# Editing a nanobody against adenylate kinase

The target was adenylate kinase from *Sulfurisphaera tokodaii*.

Target sequence: MKIGIVTGIPGVGKTTVLSKVKEILEEKKINNKIVNYGDYMLMTAMKLGYVNNRDEMRKLPVEKQKQLQIEAARGIANEAKEGGDGLLFIDTHAVIRTPSGYLPGLPKYVIEEINPRVIFLLEADPKVILDRQKRDTSRSRSDYSDERIISETINFARYAAMASAVLVGATVKIVINVEGDPAVAANEIINSML

Starting nanobody, numbered sequentially along the chain: QVQLQESGGGLVQPGGSLRLSCAASGFTDSLTFMNWVRQAPGEGREWVSSIFLPFGVTYYADSVKGRFTIARDNVKNTLYLLMDSLKSDDTAVYYCARSLNLSVDDEDGFFSWGQGTQVTVSS

A model of the two together, with the target as the first chain:
């Protein structure tokens, strides 16, 4: 299968766009797989008996967390290899904002195992993203009450995606999520892979 | 086209058991979750249980842990929910749903839904 990575900061509407991608590909009868990288890691760790939940996975030693990242990347690459002709999309992050700074989501030891054709950066207006984050009651709180931090995170996601792409010769493509019309972004993602 | 159809609901007394079924058709190989989600009268939808299709790893809401069991029959392409020690609080319409991620608290993460089957726990 051809592998595309789909990234986007929280509040960009990535889940809605990817659900639309799945719907369109099923309608067109195009062989496809869509996987969340963090969920695949968690399910792998639970299957192996290492953890019972995501909080336990986060507390694992750094060496074990890196091992799980590599195992997840290899597992997904194998799903693509065994899947025949079609499209595999990986839902993940190019960058993770932490109290210690920005952490790359696609380091060398992950991106080399995946070997994607395209890294998609799903983006939206920072004002729209901020409004969605403020309405998201599943967050305990937000220190990001201003568009500047969102714009900075978007820029670091672009930098991180390009750095990862250089390692494997992938294309980086910015895709705009049109408010109220996720099919626009979904079709652009699909057409870039066909 | 993926289609999901629930069955096995009914009226049962407290402490009783039921087995729900979800017949799935039009499935392609997929790295998705199958889920049970319920909606009590006048309430929002509540996630109940998930199974990750590639690995068979299971996950449960605290309210049903130890009482409910999710299982899949790969030959029949059927998802089950075995409900034991039923309580009046378990009265709801039960839906089978697909998700791209583990959507424990996010109703928007579900992209395919069945029609639902009614479970009523009453003395």
């Amino acid at each position: 299968m051809k592998i595309g990575i789909v990234t986007g900061i929280p509040g960009v509407g990535k889940t809605t766009v990817l659900s639309k991608v799945k719907e369109i590909l099923e309608e067109k009868k195009i062989n496809n797989k869509i996987v969340n990288y963090g969920d695949y890691m968690l399910m792998t760790a639970m299957k192996l008996g290492y953890v019972n939940n995501r909080d336990e996975m986060r507390k694992l030693p750094v060496e074990k967390q890196k091992q799980l990242q590599i195992e997840a990347a290899r597992g997904i690459a194998n799903e693509a290899k065994e899947g025949g002709d079609g499209l595999l999309f990986i839902d993940t992050h190019a960058v993770i904002r932490t109290p210690s700074g920005y952490l790359p989501g696609l380091p060398k030891y992950v991106i080399e195992e995946i070997n994607p054709r395209v890294i998609f950066l799903l983006e939206a207006d920072p004002k729209v993203i901020l409004d969605r984050q403020k309405r998201d009651t599943s967050r305990s709180r937000s220190d990001y009450s201003d568009e500047r931090i969102i714009s900075e995170t978007i820029n670091f996601a672009r930098y991180a995606a390009m750095a990862s792409a250089v390692l494997v010769g992938a294309t980086v493509k910015i895709v705009i999520n049109v408010e109220g019309d996720p099919a626009v972004a979904a079709n652009e993602i699909i057409n870039s892979m066909l | 086209q993926v289609q999901l159809q629930e069955s096995g609901g009914g009226l049962v007394q407290p402490g009783g058991s039921l087995r729900l079924s979800c017949a799935a058709s039009g499935f392609t190989d997929s790295l998705t979750f199958m889920n049970w989600v319920r909606q009590a009268p006048g309430e929002g939808r509540e996630w109940v249980s998930s199974i990750f299709l590639p690995f068979g790893v299971t996950y449960y809401a605290d309210s049903v842990k130890g009482r409910f069991t999710i299982a899949r029959d790969n030959v029949k392409n059927t998802l089950y929910l075995l409900m034991d020690s039923l309580k009046s609080d378990d009265t709801a319409v039960y839906y089978c749903a697909r998700s791209l991620n583990l959507s424990v608290d996010d109703e928007d993460g579900f992209f395919s839904w069945g029609q639902g089957t009614q479970v009523t726990v009453s003395s």

Every structure and binding outcome here was computed, and none was measured.

## The target strand around Ile34

The first step, Leu31Ile + Tyr59Met + Leu100Gln, was computed to be neutral. Binder Ile31 added target Tyr40 to its contacts, and Met59 added target Met43. Gln100 hydrogen-bonded to the target's Ile34 backbone but left Leu18 and Lys22. These trades may have cancelled, and the starting design remained the current lead.

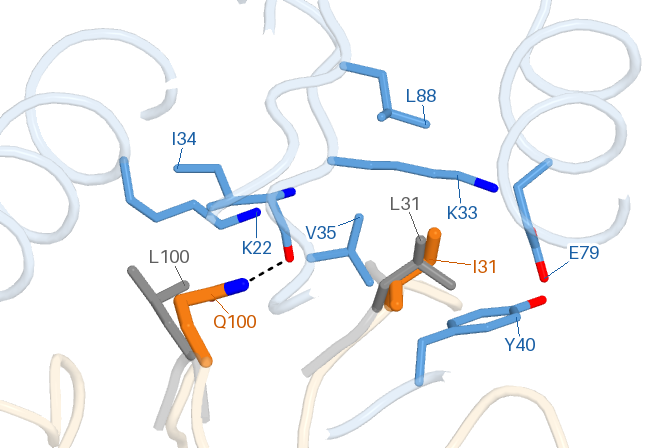
Leu31Ile and Leu100Gln near target Lys22, Ile34 and Tyr40, with old side chains gray, new ones orange and target residues blue. Each close-up shows one of several predicted models, with close polar atoms joined by dashes; the text counts only contacts that most of the models share.

Leu31Asp + Pro54His + Phe55Leu gave a large predicted loss. The pose shifted, and Asp31 exchanged packing against target Lys33, Val35 and Glu79 for polar bonds to Lys22 and Ile34. His54 found no steady partner, while Leu55 kept only target Met43. Lost nonpolar packing was a plausible cause.

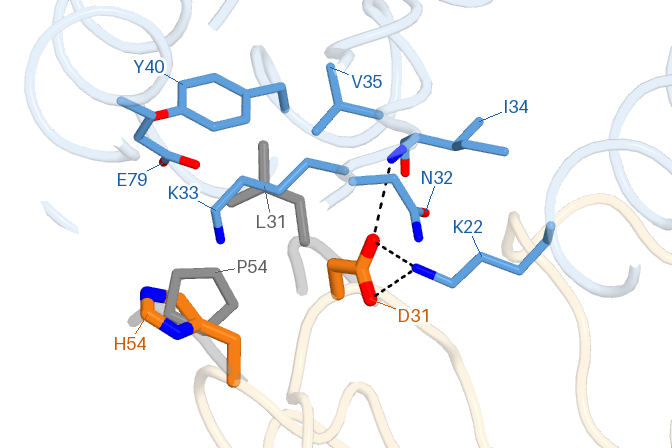
Leu31Asp and Pro54His near target Lys22, Ile34 and Glu79.

## Target Glu79 and the Met43 helix

Next came Pro54Arg + Asp108Gly + Gly109Ala, a predicted gain that became the current lead. Where proline had grazed target Glu79, arginine formed a salt bridge, despite the target's positive Lys33 nearby. Binder positions 108 and 109 stayed peripheral, while binder Asp29 engaged target Lys33 and the Ile34 backbone. No edit could be credited alone.

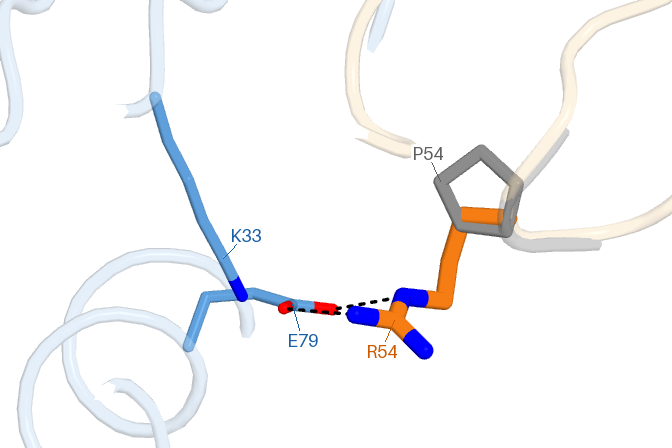
Pro54Arg beside target Lys33 and Glu79.

Ser30Thr + Phe55Trp + Asn101Val was computed to be slightly favorable and was carried forward. Like phenylalanine, Trp55 lay against Tyr40, Met43, Thr44 and Lys47, along one face of a target helix. Val101 still met target Asn36, and Thr30 had no steady partner, so the contacts left the gain unexplained.

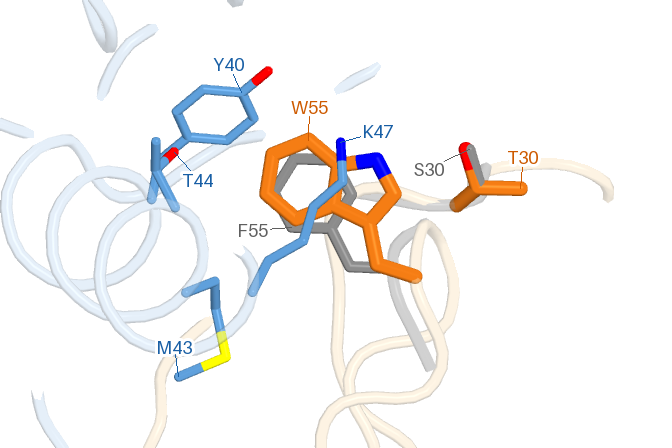
Phe55Trp and Ser30Thr, with target Tyr40, Met43, Thr44 and Lys47.

## The binder's CDR3 loop

With Ser103Pro + Asp105Glu + Phe111Val came a large predicted loss. Of the replaced residues, only Phe111 had held steady contacts, with target Ser19 and Lys22. The edited binder could not be placed reliably. Proline might have constrained the loop, but that remained a guess.

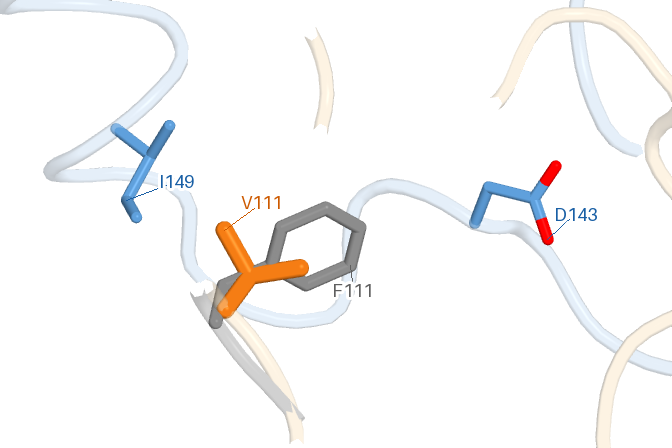
Phe111Val, with the old binder overlaid on the new pose, near target Asp143 and Ile149.

Met34Leu + Asp106Glu + Phe110Tyr + Phe111Val brought a slight predicted gain and became the current lead. Val111 preserved the contacts with target Ser19 and Lys22, suggesting that valine alone had not caused the previous loss. Binder Leu34 and Tyr110 made no steady contact, and Glu106 approached the like-charged target Asp136. A new hydrogen bond from binder Tyr59 to the target's Arg54 backbone may have helped.

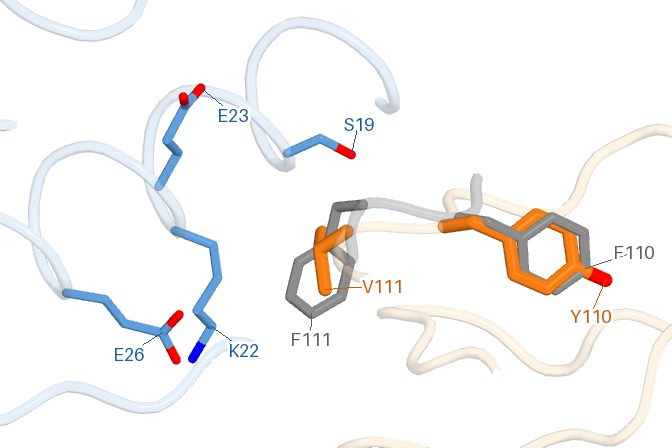
Phe111Val and Phe110Tyr near target Ser19, Lys22 and Glu26.

## Around target Asp39 and Tyr40

Phe52Val + Trp55Ile + Val101Ser was computed to be strongly unfavorable. Both former aromatic positions lost target Tyr40, and Ile55 also gave up target Thr44 and Lys47 while reaching Met46. Ser101 hydrogen-bonded to target Asp39, apparently too little to offset thinner coverage of the helix.

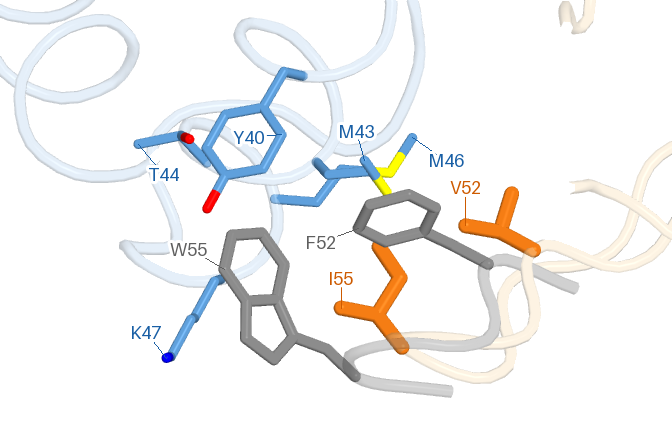
Trp55Ile and Phe52Val near target Tyr40, Met43 and Met46.

Val101Thr + Asp105Glu + Glu106Asp made no appreciable predicted difference and was not kept. Threonine, shaped much like valine, stayed against target Asn36, and Asp106 hydrogen-bonded to target Thr15. Glu105 formed a salt bridge with target Arg54 but neared target Asp39, so attraction and repulsion may have balanced.

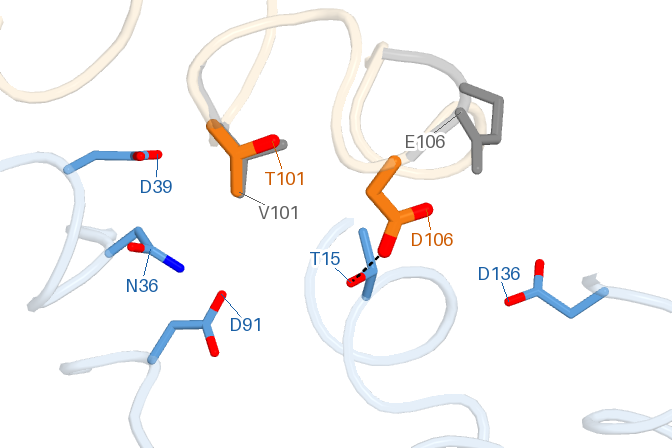
Val101Thr and Glu106Asp near target Thr15, Asn36 and Asp136.

## Target Lys22, Ile34 and Asp39

Asp29Ser + Trp55Thr + Arg98Lys + Glu107Ser produced a large predicted loss. In the current lead, Asp29 had paired with target Lys22, Arg98 had paired with target Glu26, and Trp55 had covered the Met43 helix. Disturbing these together may have been too much, though no dependable pose emerged to show why.

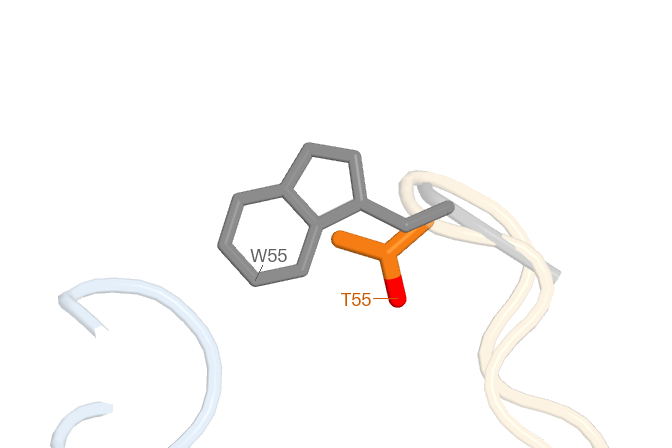
Trp55Thr, with the old binder overlaid on the new pose and no target residue close enough to draw.

The step Thr32Gln + Leu102Ala + Asp105Glu + Ala109Gly was computed to be neutral and was set aside. Ala102 retained the hydrogen bond to target Asp39, which used the binder's backbone and so needed no leucine. Binder Gln32 and Gly109 only brushed the target, while Glu105 bonded to target Ser138 near the like charge of Asp136.

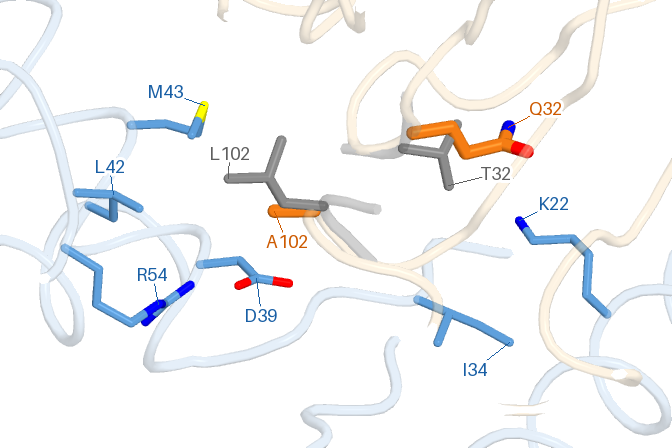
Leu102Ala and Thr32Gln near target Lys22, Ile34 and Asp39.

Asp29Ser + Phe33Tyr + Leu100Phe + Leu102Trp was computed to be highly unfavorable. Binder Leu100 had nestled against target Leu18, Lys22 and Ile34, and binder Phe33 against target Asp39 and Met43. Added bulk might have crowded the interface, and the binder again lost Asp29's charge, but the new pose was too uncertain to interpret.

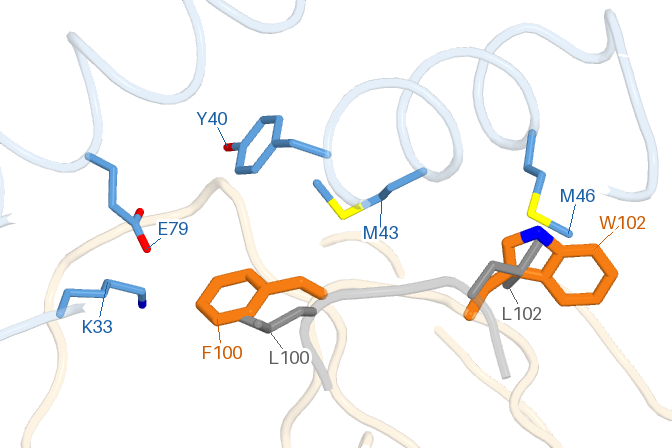
Leu100Phe and Leu102Trp, with the old binder overlaid on the new pose, near target Lys33, Tyr40 and Met43.

Leu31Met + Val57Ile + Arg98Tyr + Leu102His led to a predicted loss. Binder positions 31, 57 and 102 kept their partners, with Met31 adding target Tyr40. Uncharged Tyr98, however, could not replace the salt bridge to target Glu26, making it the likeliest cause, though it was never tested alone.

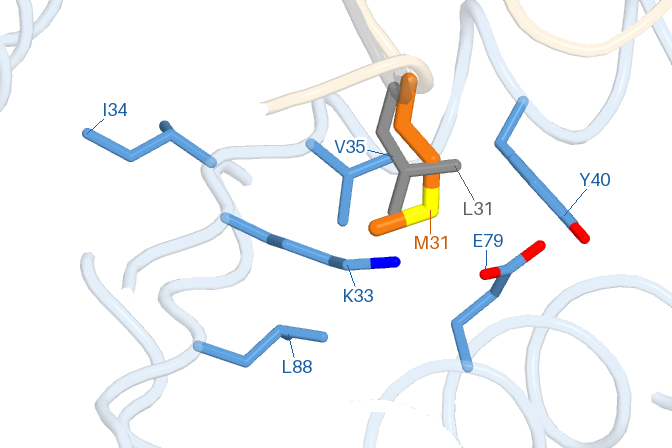
Leu31Met among target Lys33, Val35, Tyr40 and Glu79.

## The binder's CDR2 and the flank of CDR3

Arg54Val + Trp55Asn + Tyr59Gln left the prediction essentially unchanged, and the current lead stayed. Val54 surrendered salt bridges to target Glu79 and Glu82, and Gln59 kept only target Met46. Asn55 hydrogen-bonded to the target's Met43 backbone and, through its own backbone, to target Lys47, which may have compensated.

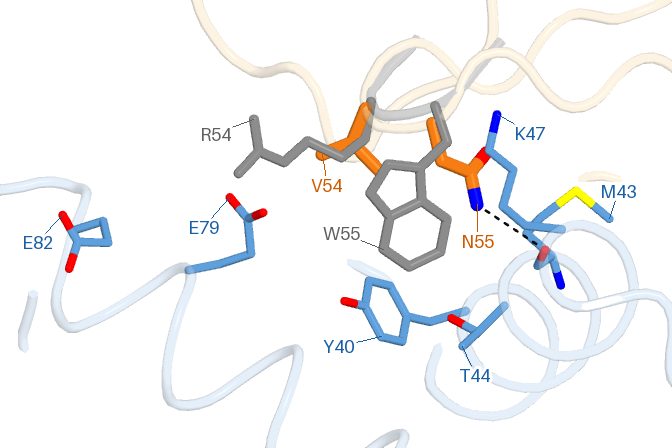
Trp55Asn and Arg54Val near target Met43, Lys47, Glu79 and Glu82.

Trp55Phe + Ser103Ala + Ala109Gly was also computed to be neutral and was not adopted. Phenylalanine reached the same target residues as tryptophan, while the other edited positions made little or no contact. Either ring seemed sufficient for this helix.

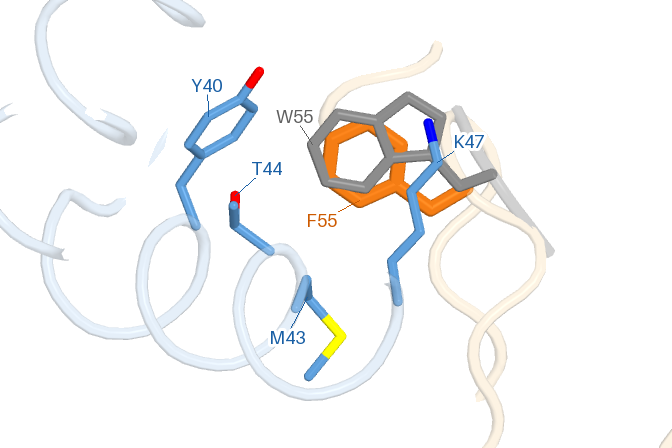
Trp55Phe against target Tyr40, Met43, Thr44 and Lys47.

For Arg54Pro + Glu107Asp + Ala109Gly + Val111Phe, the result was a predicted loss. CDR3 gained hydrogen bonds to target Thr16 and Ser19, but Pro54 lost target Glu79 and Glu82. Since valine there had been tolerated without salt bridges, other changes may have mattered: binder Asp29 left target Lys33 and Ile34, and binder Phe52 left target Tyr40.

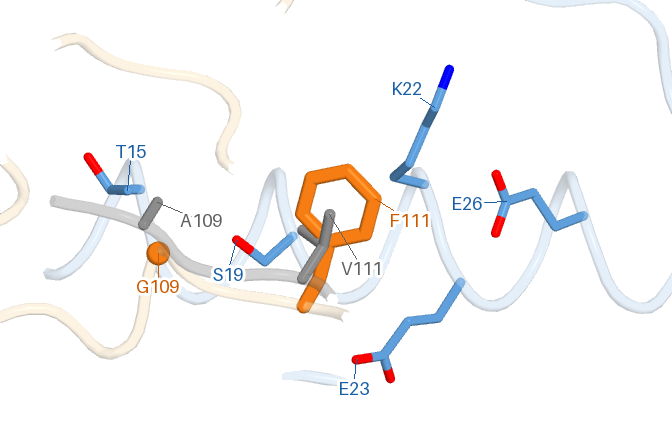
Val111Phe and Ala109Gly near target Ser19, Lys22 and Glu23.

Trp55Gln + Val57Trp + Tyr59Glu gave a large predicted loss. Gln55 held only target Met43, bulky Trp57 lay against target Leu42, Met46 and Arg54, and Glu59 merely grazed that arginine. Binder Asp29 and Leu31 also lost contacts with the target strand, suggesting that the disruption spread beyond CDR2.

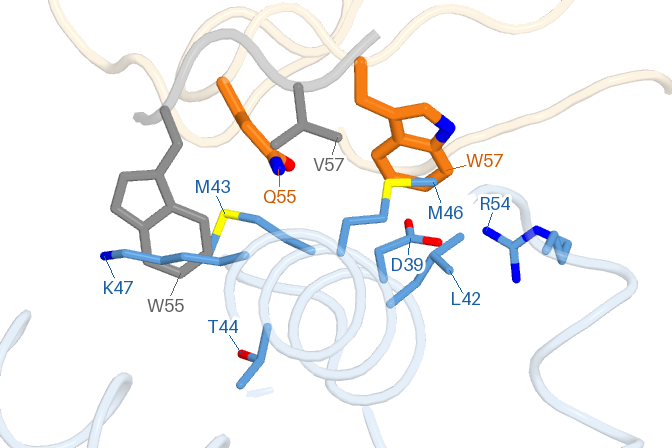
Val57Trp and Trp55Gln near target Leu42, Met43, Met46 and Arg54.

## The whole interface

The best design, a large predicted gain over the start with a confidently modelled interface, carried Ser30Thr + Met34Leu + Pro54Arg + Phe55Trp + Asn101Val + Asp106Glu + Asp108Gly + Gly109Ala + Phe110Tyr + Phe111Val.

Its sequence was: QVQLQESGGGLVQPGGSLRLSCAASGFTDTLTFLNWVRQAPGEGREWVSSIFLRWGVTYYADSVKGRFTIARDNVKNTLYLLMDSLKSDDTAVYYCARSLVLSVDEEGAYVSWGQGTQVTVSS

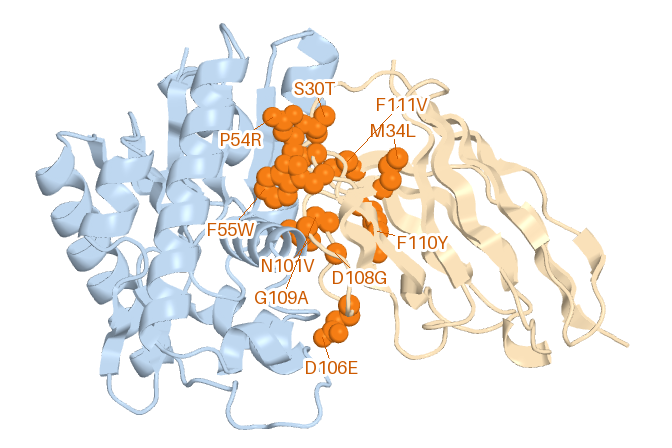
The final complex, with the target pale blue, the binder pale orange and side chains that differ from the start as orange spheres.

So what did this target want? Edits always came in groups, which made each lesson an inference. Over the target helix from Asp39 to Lys47, the predictions favored a largely aromatic binder surface: Phe33, Phe52, tryptophan or phenylalanine at 55, compact Val57 and Tyr59. Hydrogen-bonding asparagine was a tolerated alternative at 55.

Along the target's Ile34 strand and neighboring helix, they favored aliphatic binder residues at 31 and 100, although glutamine was tolerated at 100, with Asp29 and Arg98 opposite target Lys22 and Glu26. Binder Arg54 complemented target Glu79 and Glu82 but appeared replaceable, and binder position 102 reached target Asp39 through its backbone with either leucine or alanine.

The predictions disfavored combinations that put a charge at binder position 31, removed Asp29 or Arg98, restored Pro54, placed large rings at 57 or 100, or reduced CDR2's coverage of the helix without adding hydrogen bonds in its place.